How does an antibody grip a surface where greasy leucines and alanines lie beside charged glutamates and arginines? It has to cover the hydrocarbon without stranding polar groups away from water. That is the problem posed by this largely helical site on an Hpt domain-containing protein from Novosphingopyxis.

The target sequence: MSFLDKGEPALAVPLLDAEQTEQLLQTTGFEAFSGFMAGFVGELENRPAIIAEQWTLGDHAAARASAHYLKGPALTIGAARIAALCESIERGDEDRSQRLIGLLQEAAEETGRAVRALIAL

The starting antibody Fv: VH: QVQLVQSGAEVRKPGASTKVSCKASGYTFTDYQMHWVRQAPGQGLEWMGIINPDNGVKTYAQKLQGRVTMTRDTSTSTVYMELSSLRSEDTAVYYCARSPGNSPIAKFSMGYWGQGTLVTVSS VL: QSVLTQPSSVSGTPGQRVTISCSGSSSNSGSNFFNWYQQLPGTAPKLLIYGNNKRPSGVPDRFSGSKSGTSASLAISGLQSEDEADYYCAAFIVALLATVFGGGTKLTVL

A model of the two together, with the target as the first chain:
């Protein structure tokens, strides 16, 4: 595997798992669904930056815990790429984690736009 | 029955604007997203944009940013598409199309279509 | 150019099964929501499949959709002469914050 992000398995995962997202809507109804999605957008605005800062400051255990914390909501709403990246950060070694955190920040921005579109449009 | 009735055919000169209307009936207007799609003669379909008539939120195809405006009037159950700075390559049939549902999976597809409005741009 | 690539034409004979492919980008921003449209000559398009594999009411079950990775496929079983039409895939592309159509496939029934 290259030292670049090419070939990273999480990047082959779609940003949203349509079946999981639809299942959440069907299970919770539209009002609760919208609340979950809006709350997740809020996490995407902050949590990736928190992970990056914790890693930069050398608190790698906190960064992994923060990735675990983000993974749960991501799985719930069907944000599959975020979930996969969080899993990789949680279990990855130090050589990969800086790159994975950068990919997480990019995925968070793209996913946030998609989730806002799913809510607002 | 869901029905989308568009305004009539138009002929415009290059540099002008066109505004096509799409009047909806047979359902709760604000519950479903409305798309606009065009098709130049002998060509494929080109998505132009989407508007949520409940809140007026919209997004447009990147190619058309700056030239297209979508609006709605909830009192008349009508959406509008305005295209400015017209060129000959804007000659097309313009369709409005309502989503088949408002779920995340359904809202970005086009379930019910208007009859189409031919806009011809010529000198 | 189109983000979604379709063959320009396919053909089949009555009663056969045909498939039409729709190849998306292999980038990390691929869509998870594919839709399929049928357009008969001189008419507005008709939605056949949304959400990768869902048929709206009134579409026969001989039309089916599937998705594999960033690509999608429309299958038409029991091909009929009235299926002769243009077929378009479409998808919501996250990187573009937009829905796009493929270039279209002309189906000829021999």
């Amino acid at each position: 595997m290259s030292f670049l992000d090419k070939g990273e398995p999480a990047l082959a995962v779609p940003l949203l798992d349509a079946e999981q997202t639809e299942q959440l809507l069907q299970t919770t109804g539209f009002e609760a669904f919208s609340g979950f999605m809006a709350g997740f957008v809020g996490e995407l605005e902050n949590r990736p930056a928190i992970i990056a800062e914790q890693w930069t400051l050398g608190d790698h255990a906190a960064a992994r815990a923060s990735a675990h914390y983000l993974k749960g909501p991501a799985l719930t709403i069907g944000a599959a790429r975020i979930a996969a990246l969080c899993e990789s950060i949680e279990r990855g070694d130090e050589d990969r984690s800086q790159r994975l955190i950068g990919l997480l920040q990019e995925a968070a921005e793209e996913t946030g736009r998609a989730v806002r579109a799913l809510i607002a449009l | 029955q869901v029905q989308l009735v568009q305004s009539g055919a138009e002929v415009r000169k290059p540099g002008a604007s066109t505004k096509v209307s799409c009047k909806a009936s047979g359902y709760t207007f604000t519950d479903y997203q409305m798309h606009w799609v065009r098709q130049a003669p002998g060509q494929g379909l080109e998505w132009m944009g989407i508007i949520n008539p409940d809140n007026g939120v919209k997004t447009y195809a990147q190619k058309l940013q700056g030239r297209v405006t979508m609006t709605r009037d909830t009192s008349t159950s009508t959406v509008y598409m305005e295209l400015s700075s017209l060129r000959s390559e804007d000659t097309a049939v313009y369709y409005c199309a309502r989503s088949p549902g408002n779920s995340p999976i359904a809202k970005f597809s086009m379930g019910y279509w208007g009859q189409g409005t031919l806009v011809t741009v010529s000198s | 150019q189109s983000v979604l690539t379709q063959p320009s034409s396919v053909s089949g004979t009555p009663g056969q099964r045909v498939t039409i492919s729709c190849s998306g980008s292999s980038s990390n921003s691929g869509s998870n929501f594919f839709n399929w449209y049928q357009q008969l000559p001189g008419t507005a398009p008709k939605l056949l499949i949304y959400g990768n594999n869902k048929r709206p009411s009134g579409v026969p079950d001989r039309f089916s959709g599937s998705k594999s990775g960033t690509s999608a496929s429309l299958a038409i079983s029991g091909l009929q002469s009235e299926d002769e039409a243009d077929y378009y895939c479409a998808a919501f592309i996250v990187a573009l914050l937009a829905t796009v159509f493929g270039g279209g496939t002309k189906l000829t029934v021999l």

Every structure here is computed, and every statement about binding is a prediction rather than a measurement. Antibody residues are marked heavy or light, and numbering runs sequentially along each chain.

We begin in CDR-L1, where light S29 grazes target R81. What does the much larger side chain of light S29F do?

Predicted affinity is about the same, so the starting design remains the parent sequence. The pose shifts, and the phenylalanine finds no lasting partner, which probably explains why its bulk earns nothing.

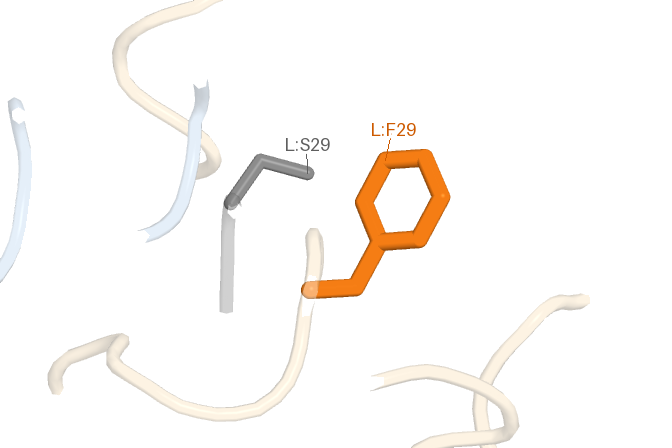
Light S29F, with the old binder laid onto the new pose and no target residue near enough to draw; close-ups show old side chains gray, new ones orange and target residues blue. Each close-up shows one of several predicted models, with close polar atoms joined by dashes; only those that persist from model to model count as bonds in the text.

In CDR-L3, light V94 rests against target L15 and A114. What happens when light V94A trims it?

The mutation is predicted to leave binding essentially unchanged and is not kept. Alanine only brushes target L15, suggesting that the valine's contacts contribute little.

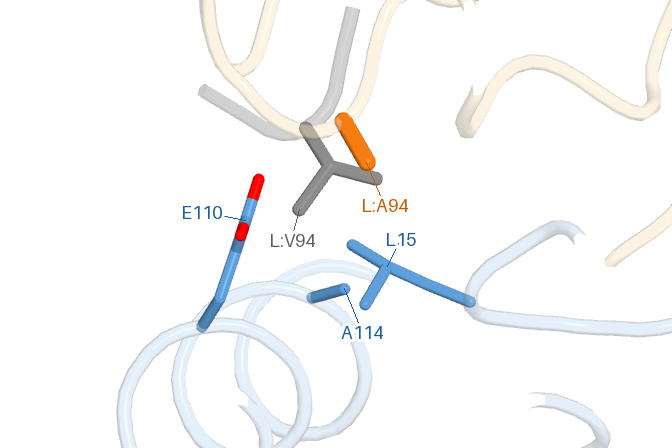
Light V94A beside target L15, E110 and A114.

Heavy P104, in CDR-H3, lies against target T21, F33 and L118. How does heavy P104I fare?

It is predicted to bind better and becomes the parent sequence. Isoleucine keeps the contacts with target T21 and F33, and its backbone hydrogen-bonds to target E22. Proline has no backbone NH to donate, so supplying one may explain the gain. Elsewhere, light F92 meets target L118, and light V94 trades target A114 for L16.

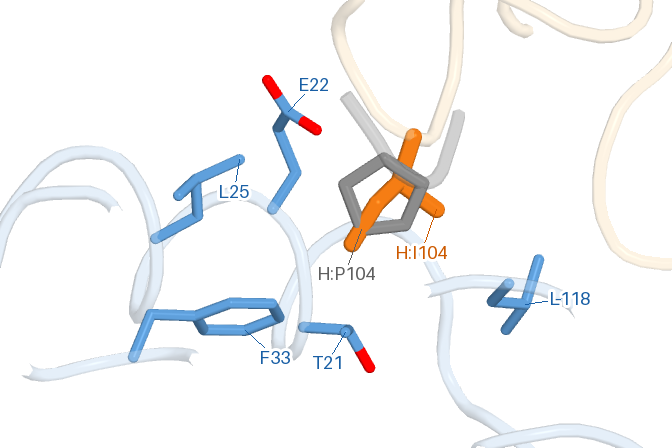
Heavy P104I among target T21, E22, L25, F33 and L118.

In CDR-H2, heavy N52 hydrogen-bonds to the backbone of target A120 and leans on target L121, which heavy K58 skims. Heavy F108, in CDR-H3, covers target L118 and L121. What follows from heavy N52T, K58N and F108V together?

Predicted affinity decreases sharply, and the parent sequence stands. No reliable pose emerges. The shorter side chains may forfeit the hydrogen bond and the aromatic cover, but we cannot blame any single mutation.

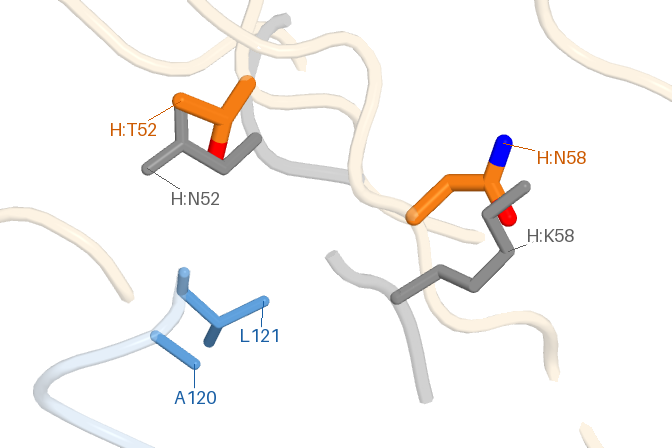
Heavy N52T and K58N near target A120 and L121.

Light G30, in CDR-L1, just reaches target P14. Does adding a side chain with light G30T matter?

Predicted binding hardly moves, and the glycine stays. Threonine makes the same faint contact, apparently adding no useful surface.

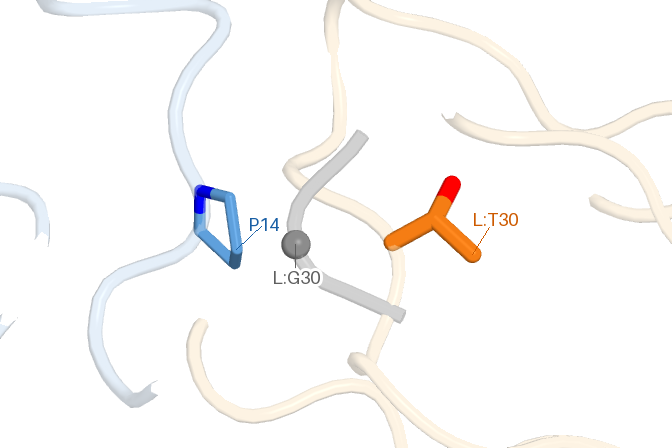
Light G30T beside target P14.

Heavy N55 in CDR-H2 hydrogen-bonds to the backbone of target A120, heavy S103 in CDR-H3 grazes target E22, and light A95 in CDR-L3 brushes target L15. What about combining heavy N55Q, heavy S103G and light A95T?

Predicted affinity holds level, and none is carried forward. Glutamine loses the hydrogen bond, glycine skims target E22 and L25, and threonine settles against target L15. Heavy N52 also gains a bond to the backbone of target L121, so gains and losses may cancel.

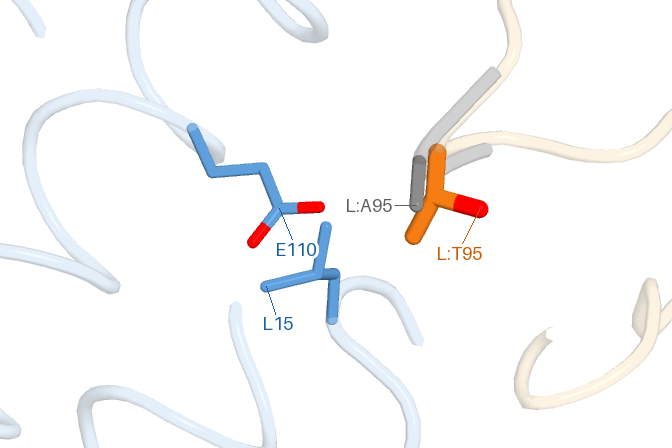
Light A95T with target L15 and E110.

Back in CDR-H2, heavy N52 and V57 both engage target A120 and L121, while heavy K58 grazes the leucine. What if heavy N52Y, V57F and K58F make them all aromatic?

This round is predicted to destabilize the complex severely and is discarded. The antibody cannot be placed with any certainty. The rings may crowd the target's chain end, and heavy N52 is again replaced, though its role is not isolated.

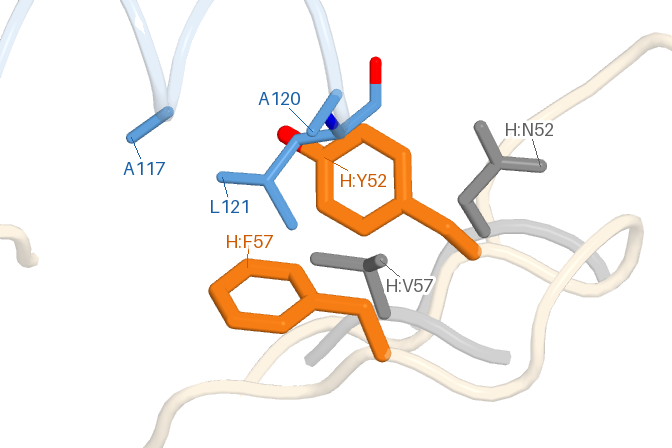
Heavy N52Y and V57F, laid onto the earlier design's pose, with target A117, A120 and L121.

In the parent sequence, light S29 hydrogen-bonds to the backbone of target A12, while in CDR-L3 light F92 contacts target L118 and light V94 contacts target L16. Where do light S29T, F92L and V94R take us?

The variant is predicted to bind worse and is dropped. None of the new side chains holds a steady contact, and heavy T59 leaves target L121. Light A95 and L96 pick up target L15 and L118, respectively, but apparently cannot compensate.

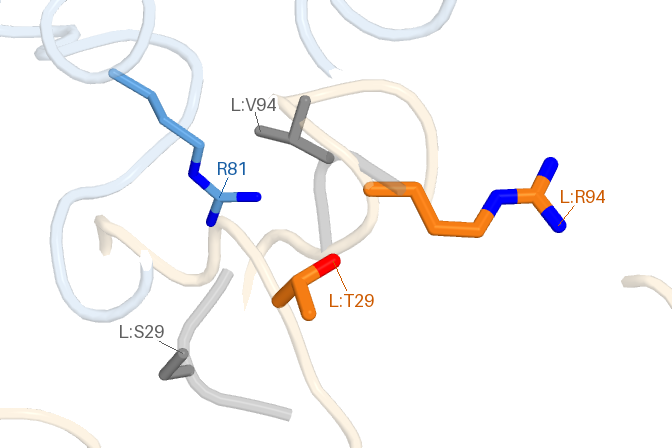
Light S29T and V94R with target R81, the old binder laid onto the new pose.

Heavy I50, in CDR-H2, presses against target L121. How does the more flexible side chain of heavy I50M compare?

It is predicted to bind about equally well, so the parent sequence is retained. Methionine meets the same leucine, presumably doing the same hydrophobic job, although light F92 slips from target L118.

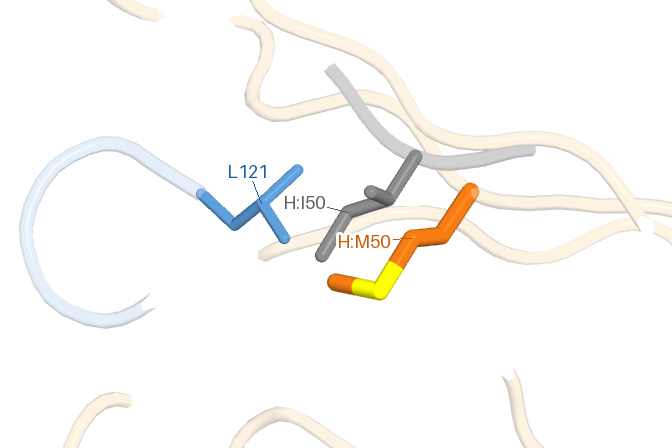
Heavy I50M beside target L121.

Heavy I105, in CDR-H3, sits against target A18 and E22. What does heavy I105R do by putting a positive charge near that glutamate?

Predicted affinity shows no real change, and the mutation is left behind. Arginine lies against target E22 without forming a salt bridge, so proximity of opposite charges seems insufficient.

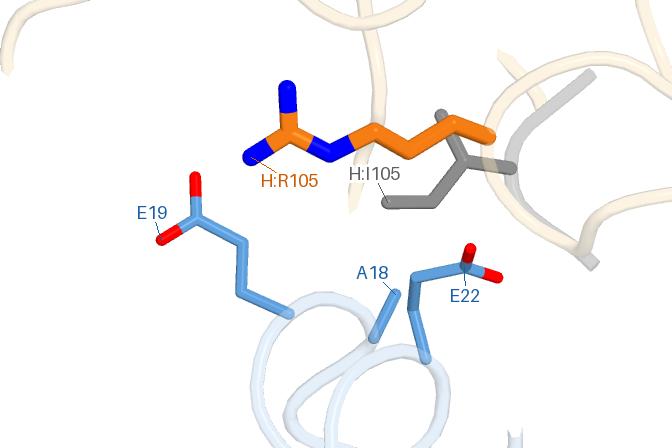
Heavy I105R near target A18, E19 and E22.

And if that same isoleucine, against target A18 and E22, gives way to a small polar residue in heavy I105S?

This mutation is predicted to stabilize the complex and joins the parent sequence. Serine hydrogen-bonds to target E22, and light K54 in CDR-L2 forms a salt bridge with that glutamate. A small hydroxyl group plausibly satisfies the carboxylate while leaving room for the lysine, which isoleucine and arginine may not.

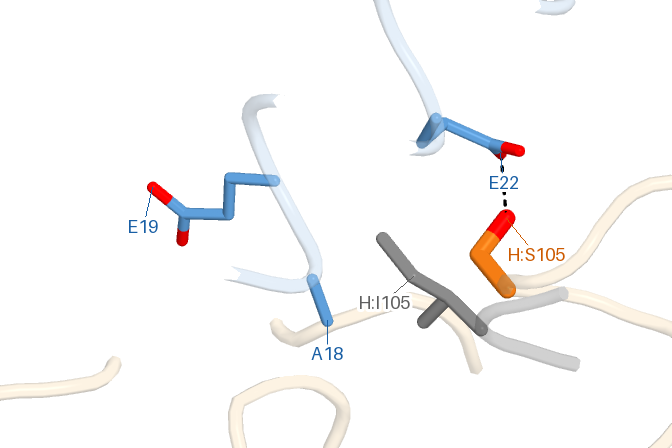
Heavy I105S near target A18, E19 and E22.

Light S31 in CDR-L1 has no regular partner, light F92 now only grazes target L118, and light V94 rests on target L16. What comes of light S31G, F92W and V94N?

Predicted affinity increases greatly, and all three enter the parent sequence. Glycine makes a backbone-to-backbone hydrogen bond with target A18, tryptophan covers target L121, and asparagine nestles against target L15, L16 and A114. Heavy I104 also reaches target L118, and light S27 meets target A12. Against this, heavy Q33 and S103 lose their hydrogen bonds to the target, and heavy T59 leaves target L121. Glycine may allow a closer approach while the larger ring buries more leucine, but the credit belongs to the set.

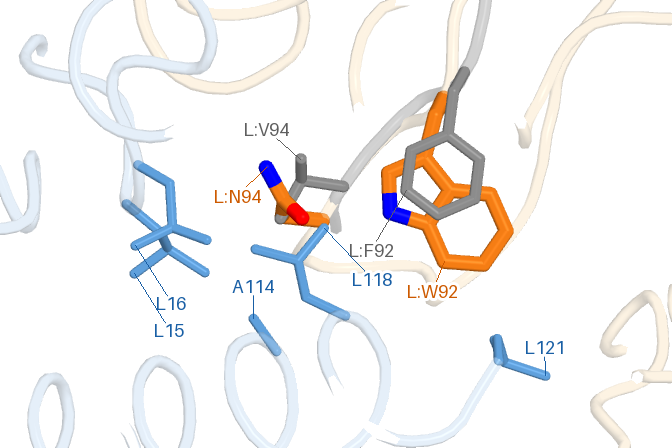
Light V94N and F92W among target L15, L16, A114, L118 and L121.

Heavy D31 in CDR-H1 and light F34 in CDR-L1 make no consistent contact, while light A95 skims target L15 and E110. What should we expect from heavy D31S, light F34V and light A95I?

The complex is predicted to be about as stable as before, and the parent sequence stays. Isoleucine lies against target E110 while light N94 loses target L15, perhaps an even trade.

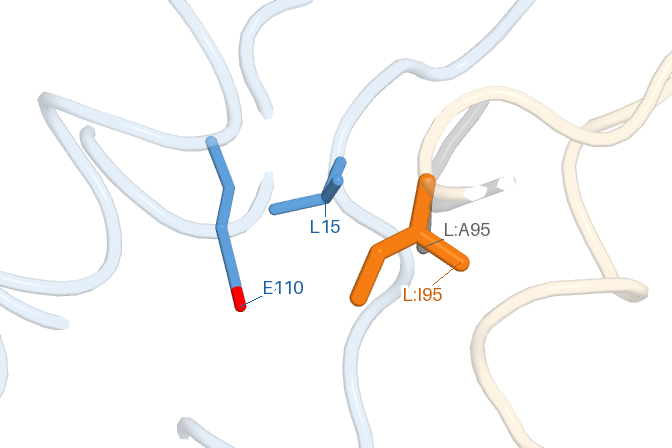
Light A95I with target L15 and E110.

Heavy I50 still contacts target L121. Does shortening it with heavy I50V make a difference?

Predicted binding is much the same, and isoleucine remains. Valine still reaches the leucine, although heavy K107 no longer rests against it. Taken with the methionine result, this suggests that the position tolerates different hydrophobic shapes.

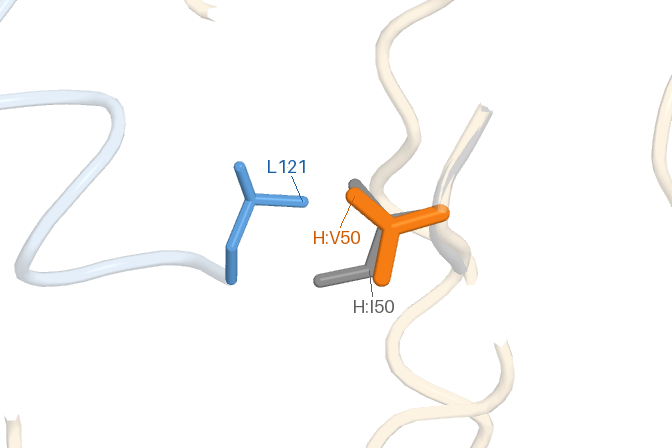
Heavy I50V beside target L121.

The best design therefore comes from round twelve. It carries heavy P104I and I105S with light S31G, F92W and V94N, and is predicted to bind far better than the start, with a confidently modelled interface.

Its sequence: VH: QVQLVQSGAEVRKPGASTKVSCKASGYTFTDYQMHWVRQAPGQGLEWMGIINPDNGVKTYAQKLQGRVTMTRDTSTSTVYMELSSLRSEDTAVYYCARSPGNSISAKFSMGYWGQGTLVTVSS VL: QSVLTQPSSVSGTPGQRVTISCSGSSSNSGGNFFNWYQQLPGTAPKLLIYGNNKRPSGVPDRFSGSKSGTSASLAISGLQSEDEADYYCAAWINALLATVFGGGTKLTVL

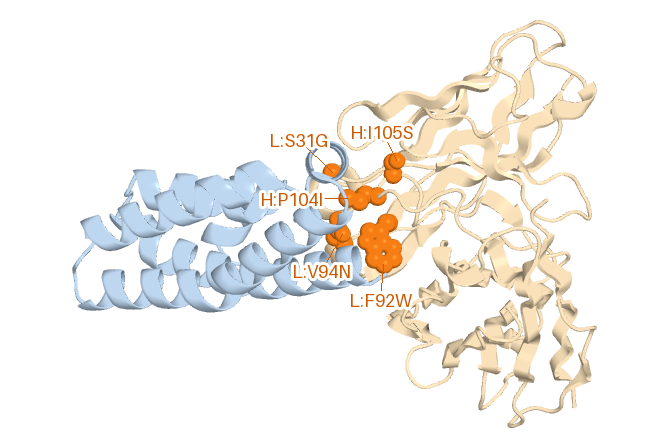
The final complex, with the target pale blue, the binder pale orange and side chains that differ from the start as orange spheres.

So what does this target want? Around target L118 and L121, the predictions favor a hydrophobic enclosure: aliphatic side chains at heavy 50 and 57, and aromatic ones at heavy 108 and light 92. Heavy N52, N55 and K107 hydrogen-bond to the nearby target backbone, though the heavy N55 bond appears dispensable.

Around target E22, they favor a hydrophobic residue with a backbone NH at heavy 104, a small hydrogen-bond donor at heavy 105 and the positive charge of light K54. Glycine at light 31 and asparagine at light 94 are favored as a package with light W92.

The predictions argue against replacing heavy N52 together with other residues enclosing target L121, and against combining light T29, L92 and R94. Extra bulk at the fringe of the interface brings no predicted benefit.